# Fitting an antibody Fv to plant COG7

Target, conserved oligomeric Golgi complex subunit 7 (COG7) from Mesangiospermae, possibly a single domain: SQVAEGATALFMEQLRGIHYITDRGAQQLAADIEYLNNVLSALSMPIPPFLSTFHACISTPRDQVRDLIKSDGGAQLDLPTAHLVSKIRRISLE

Starting Fv: VH: QVQLQESGPGLVKPSQTLSLTCSFSGFSLSSSAQAVGWIRQPSGKGLEWLAHISYRDFKDYNPSLKSRLTISKDTSKNQVSLKITSVTAADTAVYFCARSYYLNFNPLDWGQGTLVTVSS VL: DIQMTQSTSSLSASVGDRVTITCRASQDISNQLSWYQQKPGKAVKLLIYYASNLKSGVPSRFSGSGSGTDYTLTISSLQQEDFATYFCLQYYLLPLTFGQGTKLEIK

A model of the two together, with the target as the first chain:
């Protein structure tokens, strides 16, 4: 539906504007993305790769994010999004 | 290193319940965006996705089999279980478990598979 | 449900040959397609994700291409260890669905 697509696009633009997020904020945002996915799934709409990657990176404990991105890197993630989230969380990938 | 291993009964009689366990290591379902799913392959046939369960206990089932399937997890033991009720010969297959990211579901790491035969 | 069709069930080729395997989706899947290699007695191995991205550690002779509904796996110079069954998977929508597989026989 067009309303759900528009709301999703606006939500993604807000996520792109985040400069910093705490670990507690990351947990809350992960829940928000999961709620959005429940709505999309009920409408038989796919979740955009930006959101699925964003979710994976913010829901992962800080000390595990580097391994998430590096060890299976190209197989599972939209890498530009993964790098964006690591920056927002202040996590070094080096 | 991620590893998954399936275990099952080998042989099950028709009308019984098939119970499978996936034991895994190298990742956790407690606090990451992981999911574990089940896929089967009947002899000489293609692969069929059955179900998956996420780190937050969200579950999805193949609609064609949903009434017969139950997936569950024991996060502290790093185990995921699948039950299939009322089995028939059509349920004879190699059963695989596989790791994925929750909202992507692309199977990334697979177990070696366990053969289950349904025969009287 | 999205149907995935691999029109060729088996294929014979020689070492050194260029081999292509095709997979067709019943609707646009937005490149959310993976290719897998299945060998007897071994774990299934992911080769390609997002239609064209090579998984780390997979030999560069493997490549993926395509978009929309039509996708291709290419092996540029077939090696003896490439004897296997290859299948595609769409992960655009649940239920996840697989192509029927293409058995590659080296001759």
């Amino acid at each position: 539906s067009q309303v759900a697509e528009g709301a999703t696009a606006l939500f993604m633009e807000q996520l792109r504007g985040i400069h910093y997020i705490t670990d507690r904020g990351a947990q809350q945002l992960a829940a928000d993305i999961e709620y959005l996915n429940n709505v999309l799934s009920a409408l038989s709409m796919p979740i955009p790769p930006f959101l699925s990657t964003f979710h994976a990176c913010i829901s992962t404990p800080r000390d595990q994010v580097r391994d998430l991105i590096k060890s299976d890197g190209g197989a599972q993630l939209d890498l530009p999004t993964a790098h964006l989230v690591s920056k927002i969380r202040r996590i070094s990938l080096e | 290193q991620v590893q998954l291993q399936e275990s099952g009964p080998g042989l099950v009689k028709p009308s019984q319940t098939l119970s499978l366990t996936c034991s895994f290591s190298g990742f956790s379902l407690s606090s990451s965006a992981q999911a574990v799913g089940w896929i089967r392959q009947p002899s000489g046939k293609g692969l069929e996705w059955l179900a998956h369960i996420s780190y937050r206990d969200f579950k999805d089932y193949n609609p064609s089999l949903k009434s017969r399937l139950t997936i569950s997890k024991d996060t502290s033991k790093n185990q995921v279980s699948l039950k299939i009720t009322s089995v028939t010969a059509a349920d004879t297959a190699v059963y695989f478990c596989a790791r994925s990211y929750y909202l992507n579901f692309n199977p990334l790491d697979w177990g070696q598979g366990t053969l289950v035969t349904v025969s009287s | 449900d999205i149907q995935m069709t691999q029109s060729t069930s088996s294929l014979s080729a020689s070492v050194g040959d260029r081999v292509t395997i095709t997979c067709r989706a019943s609707q646009d899947i937005s490149n959310q397609l993976s290719w897998y290699q299945q060998k007897p007695g071994k774990a299934v191995k992911l080769l390609i994700y997002y239609a064209s991205n090579l998984k780390s550690g997979v030999p560069s002779r493997f490549s993926g291409s395509g978009s929309g509904t039509d996708y291709t796996l290419t092996i540029s110079s077939l090696q003896q260890e490439d004897f296997a069954t290859y299948f595609c998977l769409q992960y655009y929508l649940l239920p996840l669905t697989f192509g029927q597989g293409t058995k590659l026989e080296i001759k």

The site combines helical residues, including Glu34, His55, Ala56 and Leu68, with loops at Ser44–Pro48, Thr60–Gln64 and Ser71–Asp78. Target residues have no prefix, while H: and L: mark the binder's heavy and light chains, each numbered sequentially.

All structures and binding effects here are computed, and none has been tested experimentally. Each round mutates the best design so far, called the reference.

## Round 1

With H:Ser31→Gly and L:Leu93→Tyr, the binder is predicted to fall far behind the reference. L:Leu93 rests against Met45 and Pro46, while H:Ser31 only grazes Ser59–Pro61. The mutant cannot be placed reliably on the target. Tyrosine may crowd that nonpolar patch, or glycine may loosen CDR-H1.

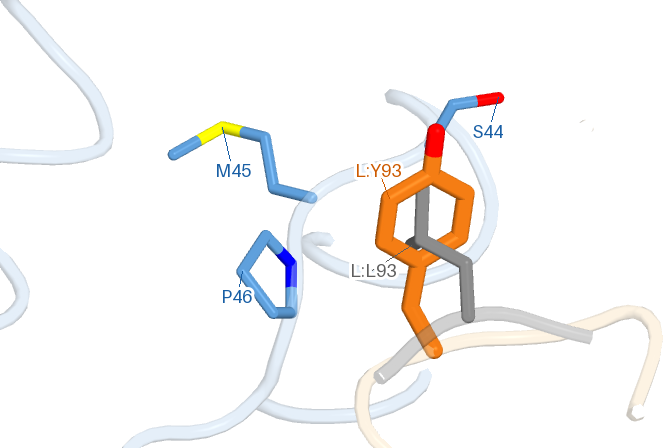
L:Leu93→Tyr beside Ser44, Met45 and Pro46, with the old side chain gray, the new one orange and target residues blue. In every panel, a dashed line is a polar contact in that particular model; the discussion ignores those that don't recur across predictions.

## Round 2

The pair H:Phe58→Leu and L:Tyr92→Glu is classed as strongly affinity-reducing in the prediction. The original rings lie against Glu34 and Pro46, respectively, and no trustworthy complex emerges without them. A carboxylate is plausibly a poor partner for proline's nonpolar ring, but either mutation could be responsible.

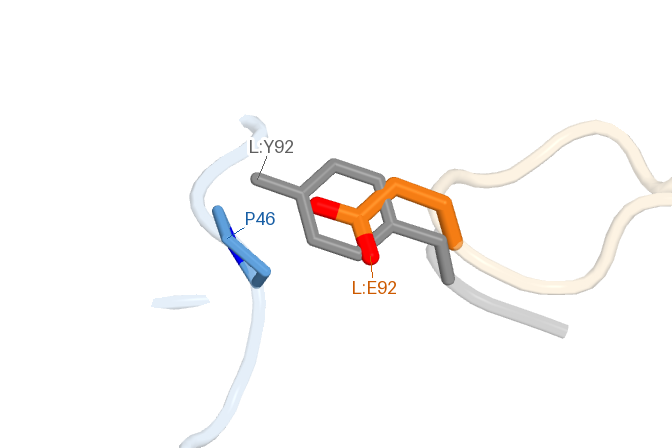
L:Tyr92→Glu next to Pro46.

## Round 3

The variant with H:Tyr102→Phe, L:Tyr50→Leu and L:Lys55→Arg looks neither better nor worse than the reference in the model. H:Phe102 settles against Glu34 and His55, which the tyrosine only skims. L:Leu50 keeps a faint contact with Gln76, and L:Arg55 just reaches Asp72. The set seems tolerated, but is not kept.

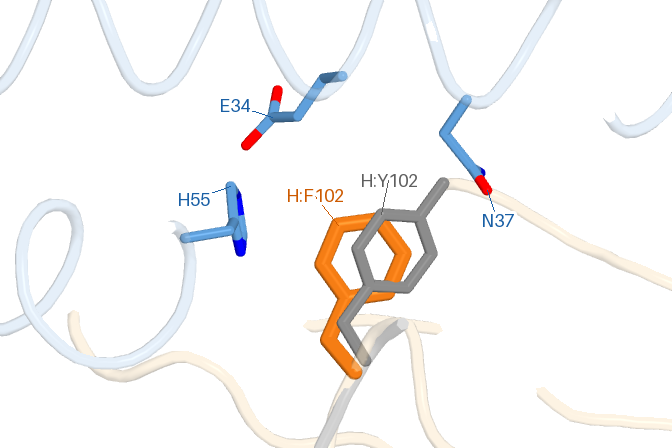
H:Tyr102→Phe near Glu34, Asn37 and His55.

## Round 4

The binder receives H:Ala33→Tyr, H:Leu103→Met and L:Tyr50→Ile, and predicted binding declines steeply. In the reference, H:Ala33 meets Ala56, and H:Leu103 nestles among Asn37, Ile47, Ser52 and His55. The mutant has no dependable placement. A ring replacing a methyl group could well clash, although that mutation is not isolated here.

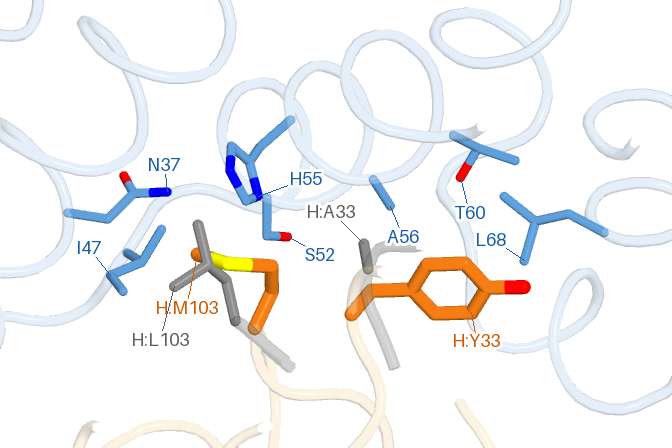
H:Leu103→Met and H:Ala33→Tyr amid Ile47, Ser52, His55 and Ala56.

## Round 5

Carrying H:Ser31→His, H:Tyr55→Val and L:Tyr92→Arg, the binder is expected to underperform the reference badly. H:Tyr55 hydrogen-bonds to Glu34 and His55, which valine's short, nonpolar side chain cannot do. That is only one candidate cause, since the ring against Pro46 also disappears and the new complex is too uncertain to inspect.

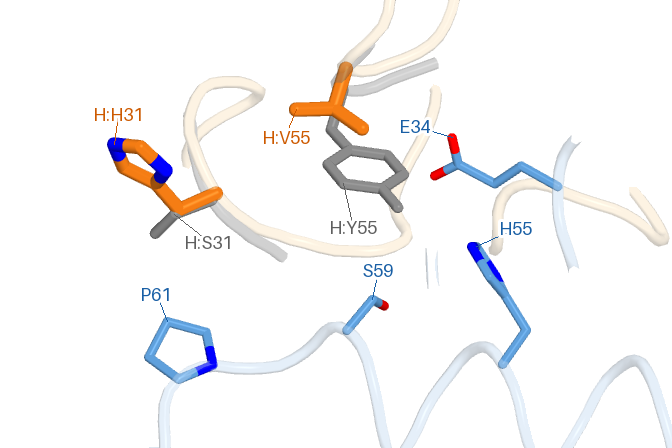
H:Tyr55→Val and H:Ser31→His with Glu34, His55, Ser59 and Pro61.

## Round 6

For H:Tyr55→Asn, H:Leu103→Trp and H:Leu108→Tyr, the computed verdict is strongly affinity-reducing. No credible binding arrangement appears. Tryptophan may overfill the space between Ile47 and His55, asparagine may fall short of Glu34, and tyrosine adds bulk where H:Leu108 meets Gln76.

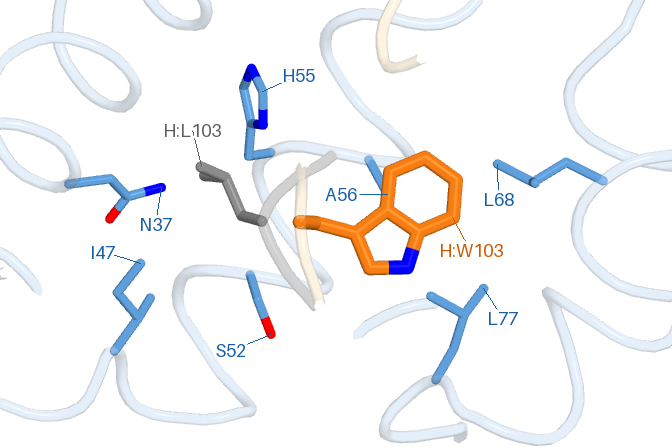
H:Leu103→Trp among Asn37, Ile47, Ser52 and His55.

## Round 7

The L:Tyr92→Pro variant looks like an equivalent binder in the model. The residue's packing moves from Pro46 to Ile47, and L:Leu93 picks up Ser44. An aromatic ring therefore seems dispensable at this CDR-L3 position if a compact nonpolar residue takes over. The starting design remains the reference.

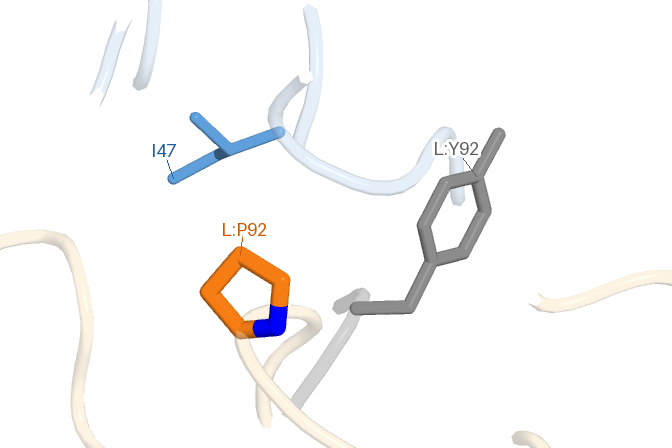
L:Tyr92→Pro beside Ile47, with the old binder overlaid on the new pose.

## Round 8

H:Leu108→Ile, H:Asp109→Lys and L:Tyr92→Pro go in together, and predicted binding improves. H:Ile108 preserves the contact with Gln76, and L:Pro92 covers Ile47 as well as Pro46. Elsewhere, L:Gln32 gains a hydrogen bond to the Ile47 backbone and leans on Pro49, while L:Leu46 meets Gln76.

Neither H:Asp109 nor H:Lys109 touches the target consistently, though the charge reversal might suit the acidic Asp72 loop from a distance. Proline alone is neutral, so the gain presumably needs at least one heavy-chain mutation. All three enter the reference.

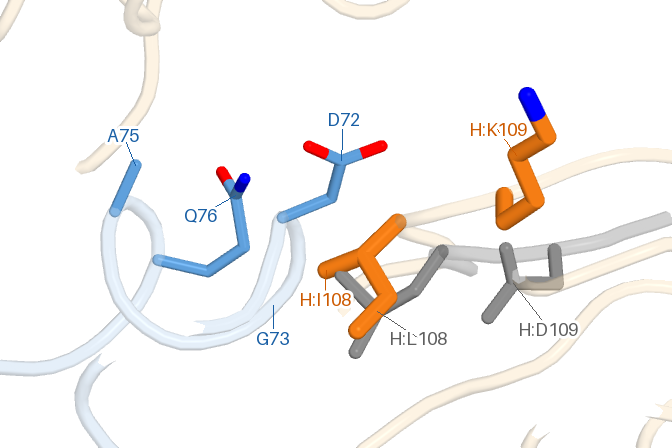
H:Leu108→Ile and H:Asp109→Lys with Asp72, Gly73, Ala75 and Gln76.

## Round 9

With H:Ser31→Thr and H:Gln34→Met in CDR-H1, the binder is predicted to outperform the reference. The contacts do not explain why. H:Ser31 by now touches Pro61 and hydrogen-bonds to Gln64, whereas threonine merely brushes them. Methionine is chemically a better match for Leu68, yet only grazes it, as glutamine does. Both mutations carry forward.

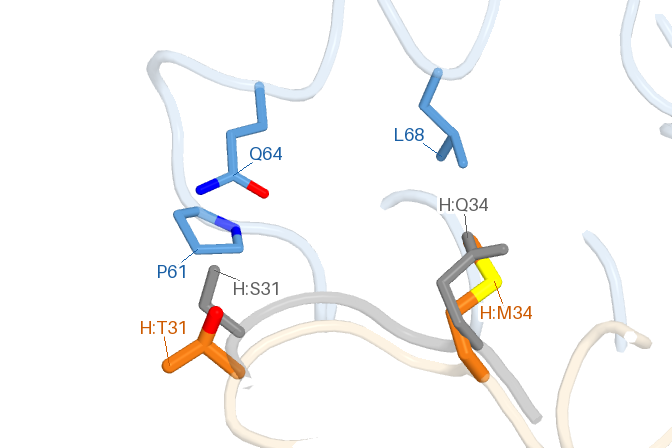
H:Ser31→Thr and H:Gln34→Met near Pro61, Gln64 and Leu68.

## Round 10

H:Tyr101→Leu is classed as affinity-neutral in the prediction. This CDR-H3 tyrosine lies against Leu68 and Leu77. Leucine keeps Leu77 and trades Leu68 for Ala56 and Gln76, while L:Lys55 gains Ala75. One hydrophobic arrangement apparently substitutes for another, and the reference retains tyrosine.

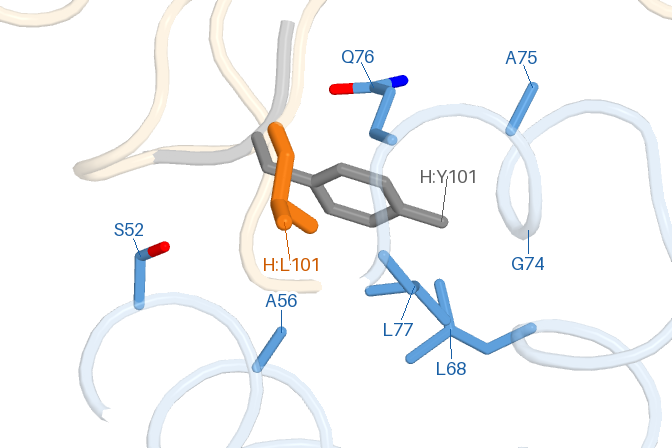
H:Tyr101→Leu among Ala56, Leu68, Gln76 and Leu77.

## Round 11

The H:Ala33→Ser variant looks level with the reference in modeled binding. Serine stays against Ala56 and adds a hydrogen bond to its backbone. That bond may only repay the cost of stripping water from the hydroxyl. Alanine stays.

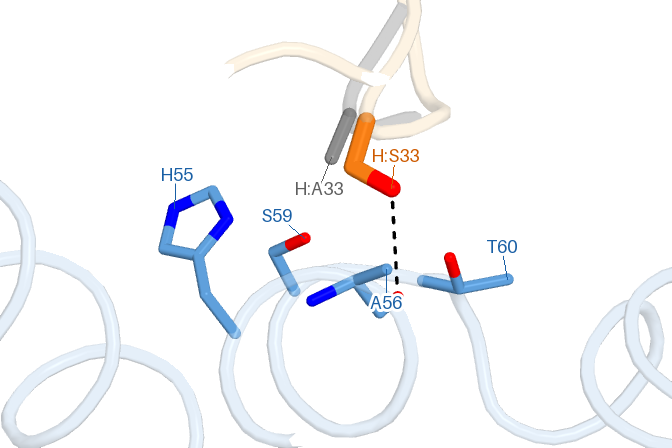
H:Ala33→Ser beside His55, Ala56, Ser59 and Thr60.

## Round 12

H:Phe58→Arg is introduced in CDR-H2, and predicted binding declines. Phenylalanine has only a glancing contact with Glu34 in this reference. Arginine hydrogen-bonds to Asn38 without forming a salt bridge to Glu34, perhaps too little return for confining a long, charged side chain. The mutation is dropped.

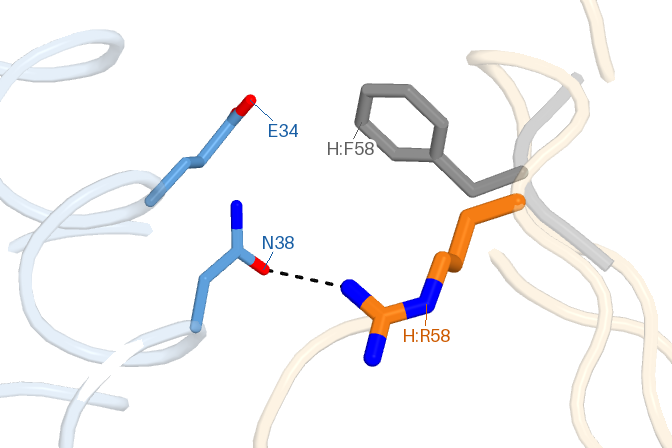
H:Phe58→Arg near Glu34 and Asn38.

## Round 13

With H:Ala33→Leu, the binder is predicted to trail the reference by a wide margin. Alanine fits against Ala56, whereas the leucine variant finds no convincing placement. Since serine is tolerated and tyrosine appears in another heavy loss, a size limit is the likeliest reading.

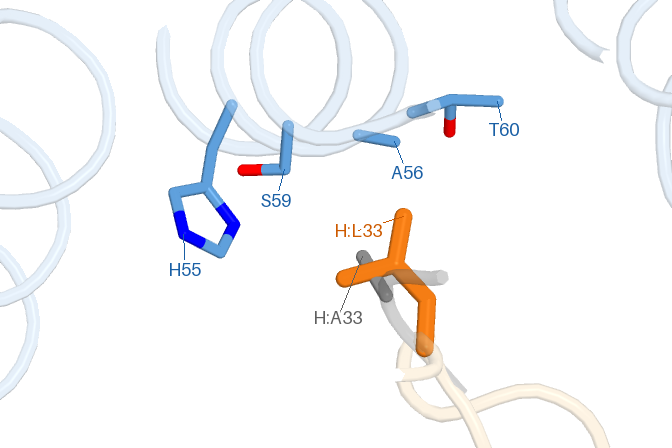
H:Ala33→Leu beside His55, Ala56, Ser59 and Thr60.

## Round 14

The combination H:Tyr55→Leu, L:Tyr49→Asn and L:Ser56→Ala is computed to be affinity-reducing. H:Leu55 loses tyrosine's hydrogen bond to Glu34, and L:Ala56 gives up faint contacts with Asp72 and Gly73. L:Asn49 stays against Gln76 and adds a hydrogen bond to it.

The heavy chain gains packing against target Ala31, Glu34 and Ser52, but H:Ile108 leaves Gln76, and Ile47 loses both its bond to L:Gln32 and its contact with L:Pro92. This suggests a less favorable seating overall, and the reference stands.

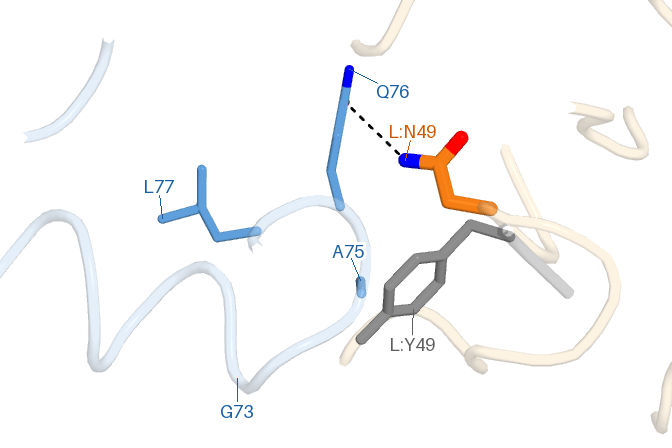
L:Tyr49→Asn with Gly73, Ala75, Gln76 and Leu77.

## Round 15

The L:Tyr91→Gly variant looks like a far better binder than the reference in the model. Neither residue makes lasting contact with the target, so the effect appears indirect. The backbones of H:Ser32 and H:Ala33 gain hydrogen bonds to Gln64 and Thr60, respectively, and H:Met34 closes onto Leu68. Meanwhile, H:Tyr55 loses its bond to Glu34, and H:Leu103 leaves Asn37.

Removing the ring may let the Fv resettle with CDR-H1 closer to the target. The mutation is kept.

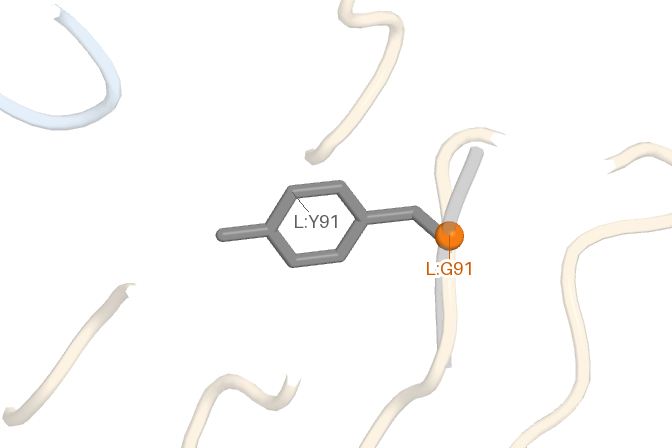
L:Tyr91→Gly, with no target residue near enough to show.

## What the predictions favor

The best design combines H:Ser31→Thr, H:Gln34→Met, H:Leu108→Ile, H:Asp109→Lys, L:Tyr91→Gly and L:Tyr92→Pro. It is predicted to bind far better than the start, with a confidently modeled interface.

Its sequence: VH: QVQLQESGPGLVKPSQTLSLTCSFSGFSLSTSAMAVGWIRQPSGKGLEWLAHISYRDFKDYNPSLKSRLTISKDTSKNQVSLKITSVTAADTAVYFCARSYYLNFNPIKWGQGTLVTVSS VL: DIQMTQSTSSLSASVGDRVTITCRASQDISNQLSWYQQKPGKAVKLLIYYASNLKSGVPSRFSGSGSGTDYTLTISSLQQEDFATYFCLQGPLLPLTFGQGTKLEIK

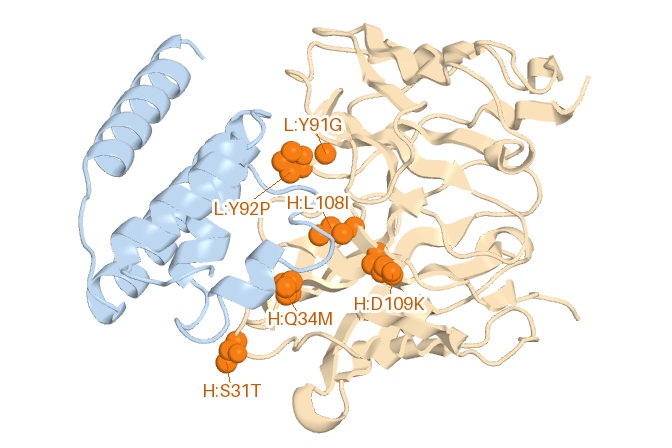
The final complex, with the target pale blue, the binder pale orange and mutated side chains as orange spheres.

The predictions favor hydrophobic side chains across the middle of the site: H:Leu103 on Ile47 and His55, H:Met34 on Leu68, and H:Tyr101 or a leucine on Leu77. Opposite Ala56, they favor a residue as small as H:Ala33 or serine.

Polar partners surround this center. CDR-H1 hydrogen-bonds to Thr60 and Gln64, H:Tyr55 bonds to Ser59, and H:Arg56 and H:Arg99 form salt bridges with Glu34 and Asp72. On one flank, nonpolar L:Pro92 and L:Leu93 cover Ser44–Ile47, supported by L:Gln32. On another, H:Ile108, L:Leu46, L:Tyr49 and L:Tyr50 enclose Gln76.

The models disfavor bulk in place of H:Ala33 and arginine in place of H:Phe58. Replacing H:Tyr55 or H:Leu103, or putting a charge at L:92, also looks risky, though that evidence comes only from combined mutations. An extra hydrogen bond does not guarantee a predicted gain, and the clearest benefit from a single mutation comes from glycine at L:91, outside the contact surface.